Client: How can an antibody grip a site where aromatic and aliphatic side chains sit among acidic and basic ones? My target is a bacterial ATP-dependent zinc protease, possibly just one domain.

Target sequence: MGKGESVRPTVGWREWVSLPDIGIDRIKGKIDTGARTSALHAVDLHQYFDEGVLRIRFRVYPVQRDSTSHLTCDAEVIDERSVKISAGVAEVRPVIRTNLCLGASCWPIDLTLTDRASMGFRLLLGRRALQRRVLVDPSRSFLSLDPTS

Starting antibody Fv: VH: DVQLQESGPSLVKPSQTLSLTCSVTGDSITRGAWSWIRKFPGNRLEYMGYVLNPRLVYYNPSLKSRISITRDTSKNQYYLDLNSVTTEDTATYYCANAAHDYWGQGTLVTVSA VL: DIVLTQSPATLSVTPGNSVSLSCRASQSVINRLHWYQQKSHESPRLLIKAATTLESGIPSRFSGSGSGTDFTLSINSVETEDFGMYFCQQYEYFPFTFGGGTKLEIK

Consultant: It has to cover the greasy groups while giving nearby charges water or a partner. Initially, both chains pack around the target's F49, while heavy-chain R55 pairs with target D79 and light-chain E92 with target R57. Numbering is sequential along each chain. Every structure and binding effect here comes from computation, not measurement.

Client: How does affinity compare after light-chain Y91→E, in CDR-L3?

Consultant: It is predicted to be higher. The tyrosine only grazes target F49, and the glutamate grazes Y48 and F49, so the contacts do not explain the gain. This becomes the parent sequence, our best so far.

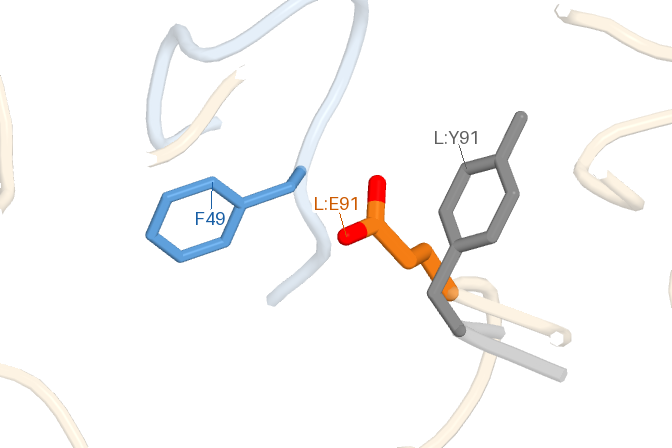
Light-chain Y91→E near target F49, with the old side chain gray, the new one orange and target residues blue. Dashes in these pictures mark polar contacts in a single prediction; the description keeps to bonds found in a majority of the models.

Client: What happens with heavy-chain Y50→F plus light-chain I30→L?

Consultant: Predicted affinity rises, and both swaps are kept. In CDR-H2, either ring packs against target F49 and L54, and shedding the hydroxyl may suit those nonpolar neighbours. In CDR-L1, position 30 only brushes target R57 before and after. Neither swap can be credited alone.

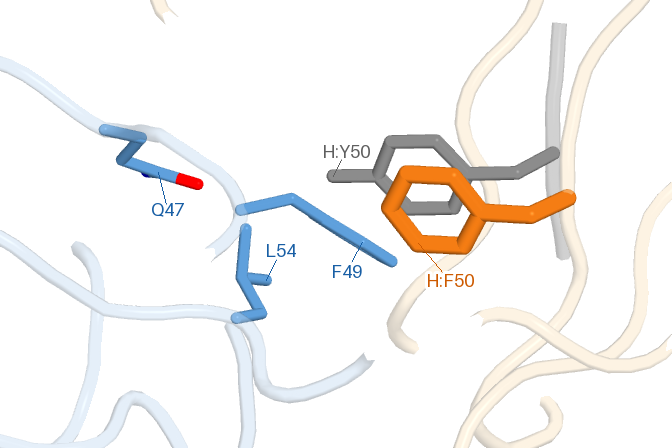
Heavy-chain Y50→F with target Q47, F49 and L54.

Client: True or false: light-chain F94→W changes binding very little.

Consultant: False; modelled binding deteriorates. This CDR-L3 phenylalanine rests against target Q47 and L54, whereas tryptophan makes a backbone-to-backbone hydrogen bond with Q47 instead. Heavy-chain Y58 picks up contacts with both residues, but light-chain K49 stops packing against target E51. The larger ring may fit poorly, and F94 stays.

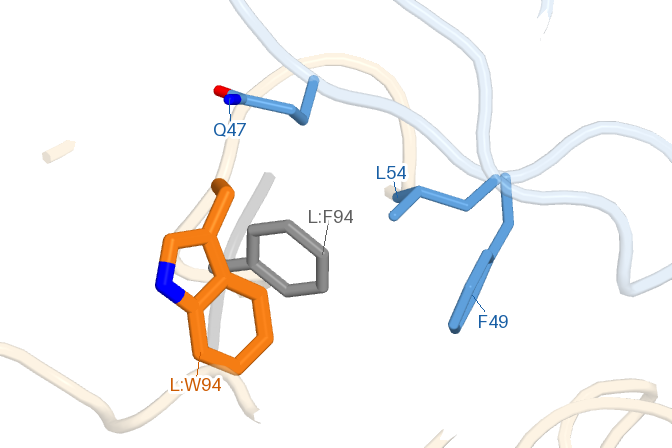
Light-chain F94→W with target Q47, F49 and L54.

Client: Is the heavy-chain L52→K version a better binder than the parent sequence?

Consultant: No, they are predicted to be on par. This CDR-H2 position trades packing on target L54 for a salt bridge with E76, while heavy-chain L56 gains contact with target V77. The gains and losses may cancel, and the swap is not kept.

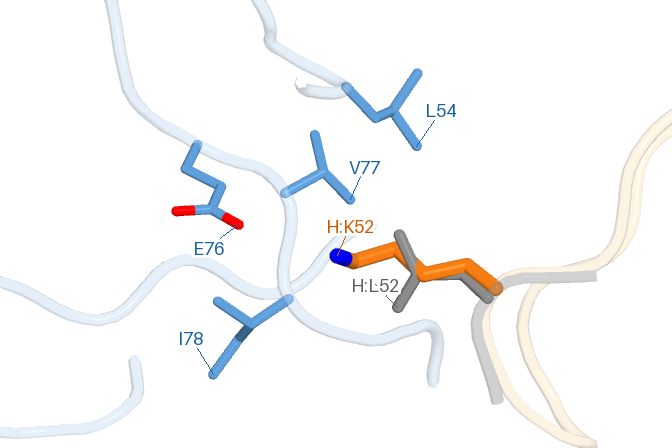
Heavy-chain L52→K with target L54, E76, V77 and I78.

Client: Are heavy-chain N53→T and V57→A, with light-chain F96→L, favourable?

Consultant: Yes, the prediction is favourable. In CDR-H2, asparagine hydrogen-bonds to the backbone of target I78, whereas threonine both hydrogen-bonds to D79 and packs against it. Position 57 has no lasting target contact either way, and CDR-L3 leucine 96 packs on target F49 as phenylalanine does.

Light-chain E91 also gains a hydrogen bond to the backbone of target E51 and packs against D50, despite their like charges. The gain belongs to the set, and all three swaps join the parent sequence.

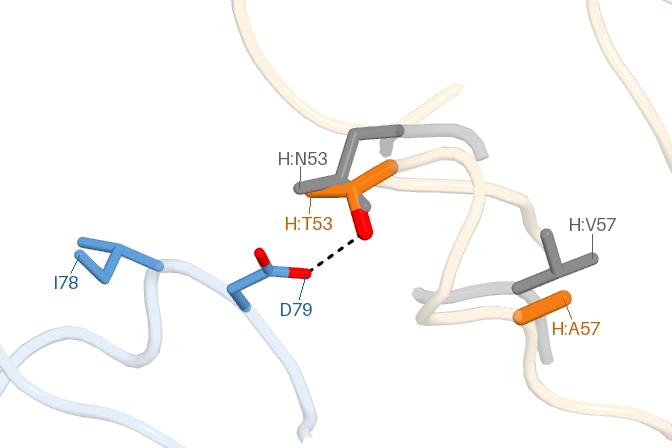
Heavy-chain N53→T and V57→A with target I78 and D79.

Client: What would you expect from heavy-chain R55→N with light-chain F94→R?

Consultant: They probably weaken binding. In CDR-H2, R55 forms a salt bridge with target D79, though close to the positive R81; asparagine merely skims D79 and E80. In this parent sequence F94 lies against target Q47, Y48, F49 and L54, and arginine retains only Q47. Either loss could matter, and both swaps are dropped.

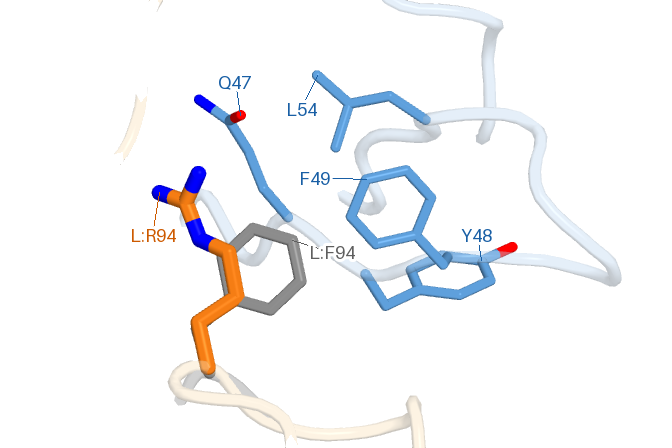
Light-chain F94→R with target Q47, Y48, F49 and L54.

Client: How does heavy-chain T53→L with light-chain F94→R compare with the parent sequence?

Consultant: Predicted affinity is far lower. Leucine has no hydroxyl for target D79 and only brushes I78, while arginine again keeps just Q47. Light-chain R32 gains a salt bridge with target D50 as light-chain E91 stops packing there. A charged side chain seems ill suited to the greasy patch, though it is never tested alone. Neither swap is kept.

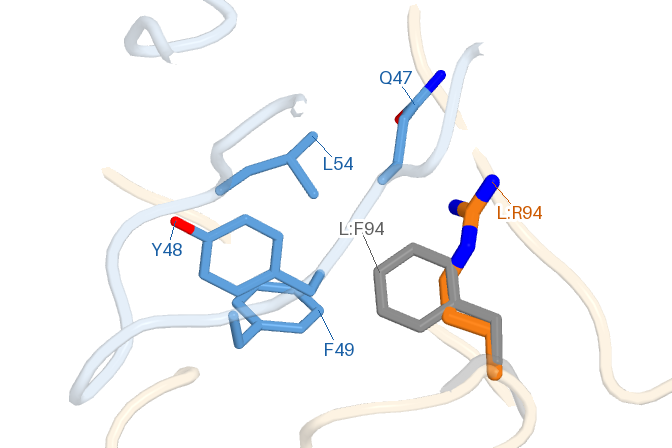
Light-chain F94→R beside target Q47, Y48, F49 and L54.

Client: Describe the effect of light-chain E92→D, Y93→H and F94→L, all in CDR-L3.

Consultant: Predicted affinity falls. Aspartate keeps the backbone hydrogen bond to target H46 but loses glutamate's other bond to H46 and its salt bridge with R57, presumably through shorter reach. Histidine packs on H46 as tyrosine does. Leucine holds target Q47 and F49 but lets go of Y48 and L54. The causes cannot be separated, and the parent sequence stands.

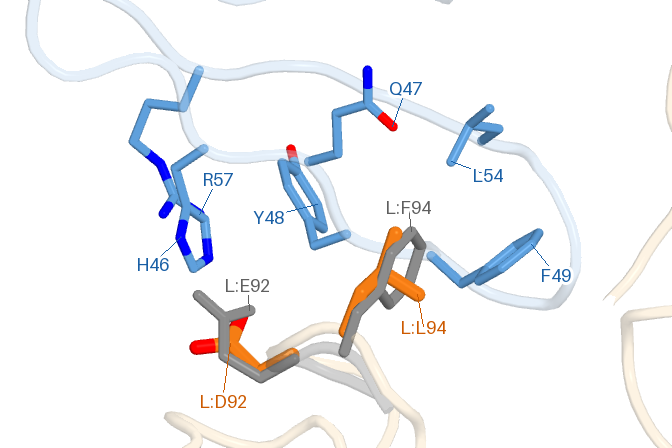
Light-chain F94→L and E92→D with target H46, Q47, Y48, F49, L54 and R57.

Client: True or false: light-chain F94→I changes binding very little.

Consultant: True, by prediction. Isoleucine loses target L54 but still covers Q47, Y48 and F49, and light-chain R32 gains a salt bridge with target D50. A well-fitting hydrophobic side chain apparently suffices without a ring. With no clear gain, F94 stays.

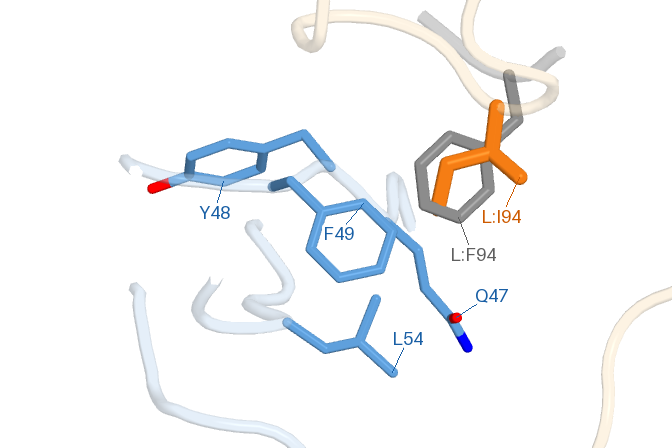
Light-chain F94→I with target Q47, Y48, F49 and L54.

Client: Does heavy-chain R55→Y with light-chain E91→V and F94→Y make a better binder?

Consultant: No, it is predicted to be a much poorer one, and is discarded. The swaps remove the charge pairing with target D79, replace the glutamate lying along target F49, D50 and E51, and add a hydroxyl at the greasy patch. The complex has no reliable modelled arrangement, so new contacts cannot explain the drop.

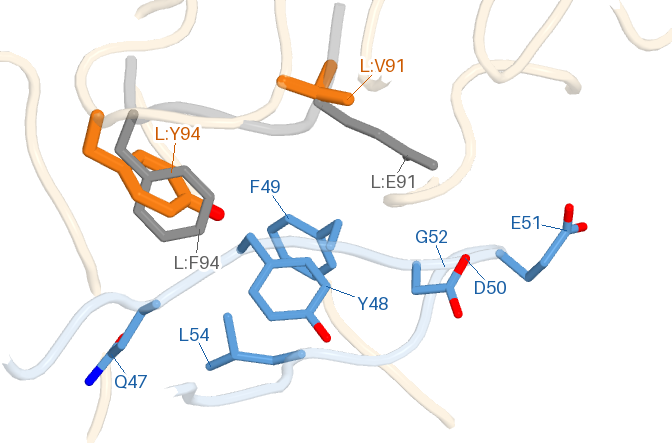
Light-chain F94→Y and E91→V with target Q47, Y48, F49, D50, E51, G52 and L54.

Client: Are heavy-chain F50→I and L52→N, with light-chain E91→W, favourable?

Consultant: No, they are predicted to be strongly unfavourable. In the parent sequence, F50 packs on target F49 and L54, L52 now rests on I78, and E91 hydrogen-bonds to the target backbone at F49 and E51. How the replacements sit is too uncertain to say which does the harm. None is kept.

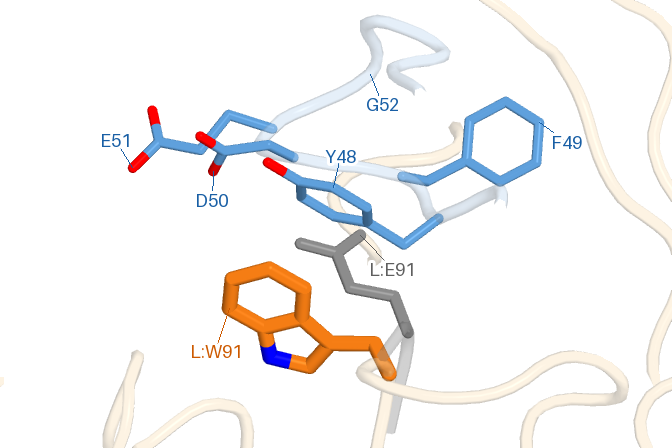
Light-chain E91→W with target Y48, F49, D50, E51 and G52.

Client: What would you expect heavy-chain F50→L to do?

Consultant: Probably weaken binding greatly. Leucine still meets target F49 but no longer L54. Other packing goes too: heavy-chain A33 on target F49, heavy-chain T53 on D79, and light-chain F94 on Q47. Since this is a lone swap, the broad ring appears to help seat the surrounding interface. F50 stays.

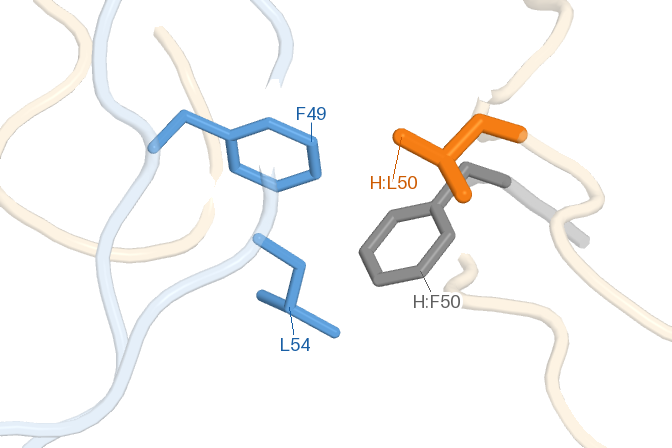
Heavy-chain F50→L with target F49 and L54.

Client: How does affinity compare after light-chain E92→L?

Consultant: It is predicted to be lower. Leucine keeps the backbone bond to target H46 and packs on Y48, but forfeits the other H46 bond and the R57 salt bridge. Light-chain R32 leaves target Y48 and the like-charged R57 to pair with D50. Glutamate's polar contacts seem worth more than these gains, so it stays.

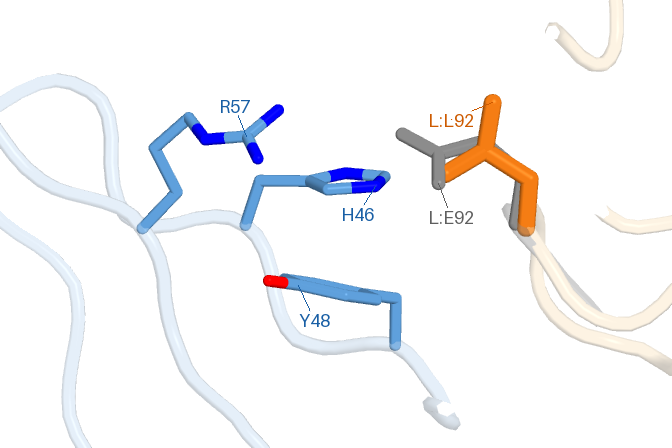
Light-chain E92→L with target H46, Y48 and R57.

Client: What happens with heavy-chain T53→S plus light-chain E91→Y and E92→D?

Consultant: Predicted affinity falls sharply. Serine keeps the hydrogen bond to target D79 but not the packing. The restored tyrosine packs on target F49, without glutamate's backbone bonds or D50 contact. Aspartate again loses target R57 and one bond to H46. Heavy-chain L52 regains target L54, but several losses may be adding up, and the set is rejected.

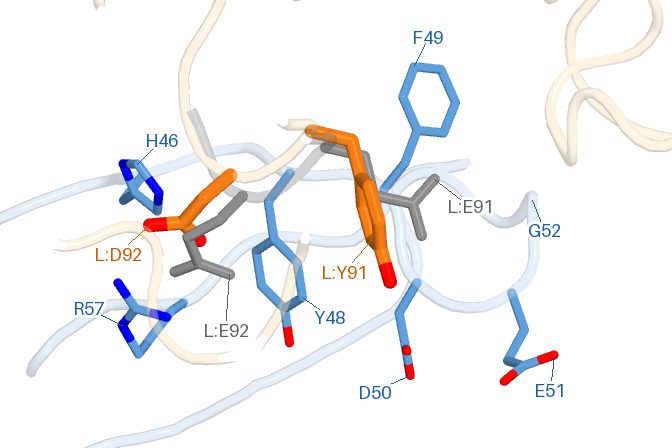
Light-chain E91→Y and E92→D with target H46, Y48, F49, D50, E51, G52 and R57.

Client: Which design is best overall?

Consultant: The one carrying heavy-chain Y50→F, N53→T and V57→A with light-chain I30→L, Y91→E and F96→L. It is predicted to bind far better than the start, with a confidently modelled interface.

Final sequence: VH: DVQLQESGPSLVKPSQTLSLTCSVTGDSITRGAWSWIRKFPGNRLEYMGFVLTPRLAYYNPSLKSRISITRDTSKNQYYLDLNSVTTEDTATYYCANAAHDYWGQGTLVTVSA VL: DIVLTQSPATLSVTPGNSVSLSCRASQSVLNRLHWYQQKSHESPRLLIKAATTLESGIPSRFSGSGSGTDFTLSINSVETEDFGMYFCQQEEYFPLTFGGGTKLEIK

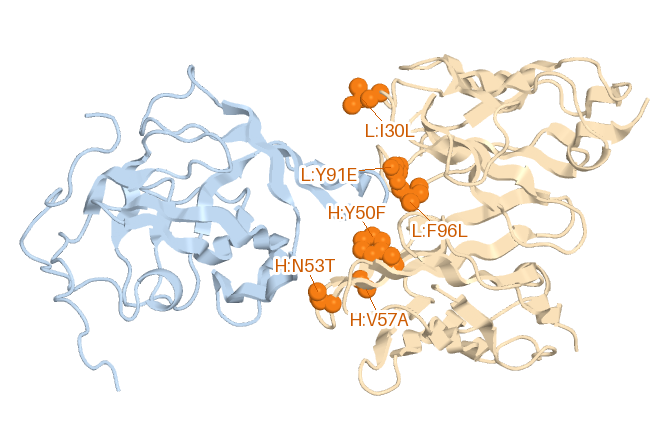
The whole final complex, target pale blue and binder pale orange, with side chains that differ from the start as orange spheres.

Client: So what does this target want from a binder?

Consultant: The predictions favour nonpolar cover over target F49 and L54, with phenylalanine at heavy-chain 50 and phenylalanine or isoleucine at light-chain 94. Heavy-chain A33 and A98 and light-chain L96 complete the packing around F49.

At the edges they favour glutamate at light-chain 91, along the target backbone, and at 92, reaching target H46 and R57. Heavy-chain T53 and R55 suit target D79, though that evidence comes from combined swaps. Heavy-chain 52 tolerates leucine or lysine.

They argue against leucine at heavy-chain 50 or light-chain 92 and tryptophan at light-chain 94, and, less certainly, against arginine at light-chain 94 or aspartate at light-chain 92.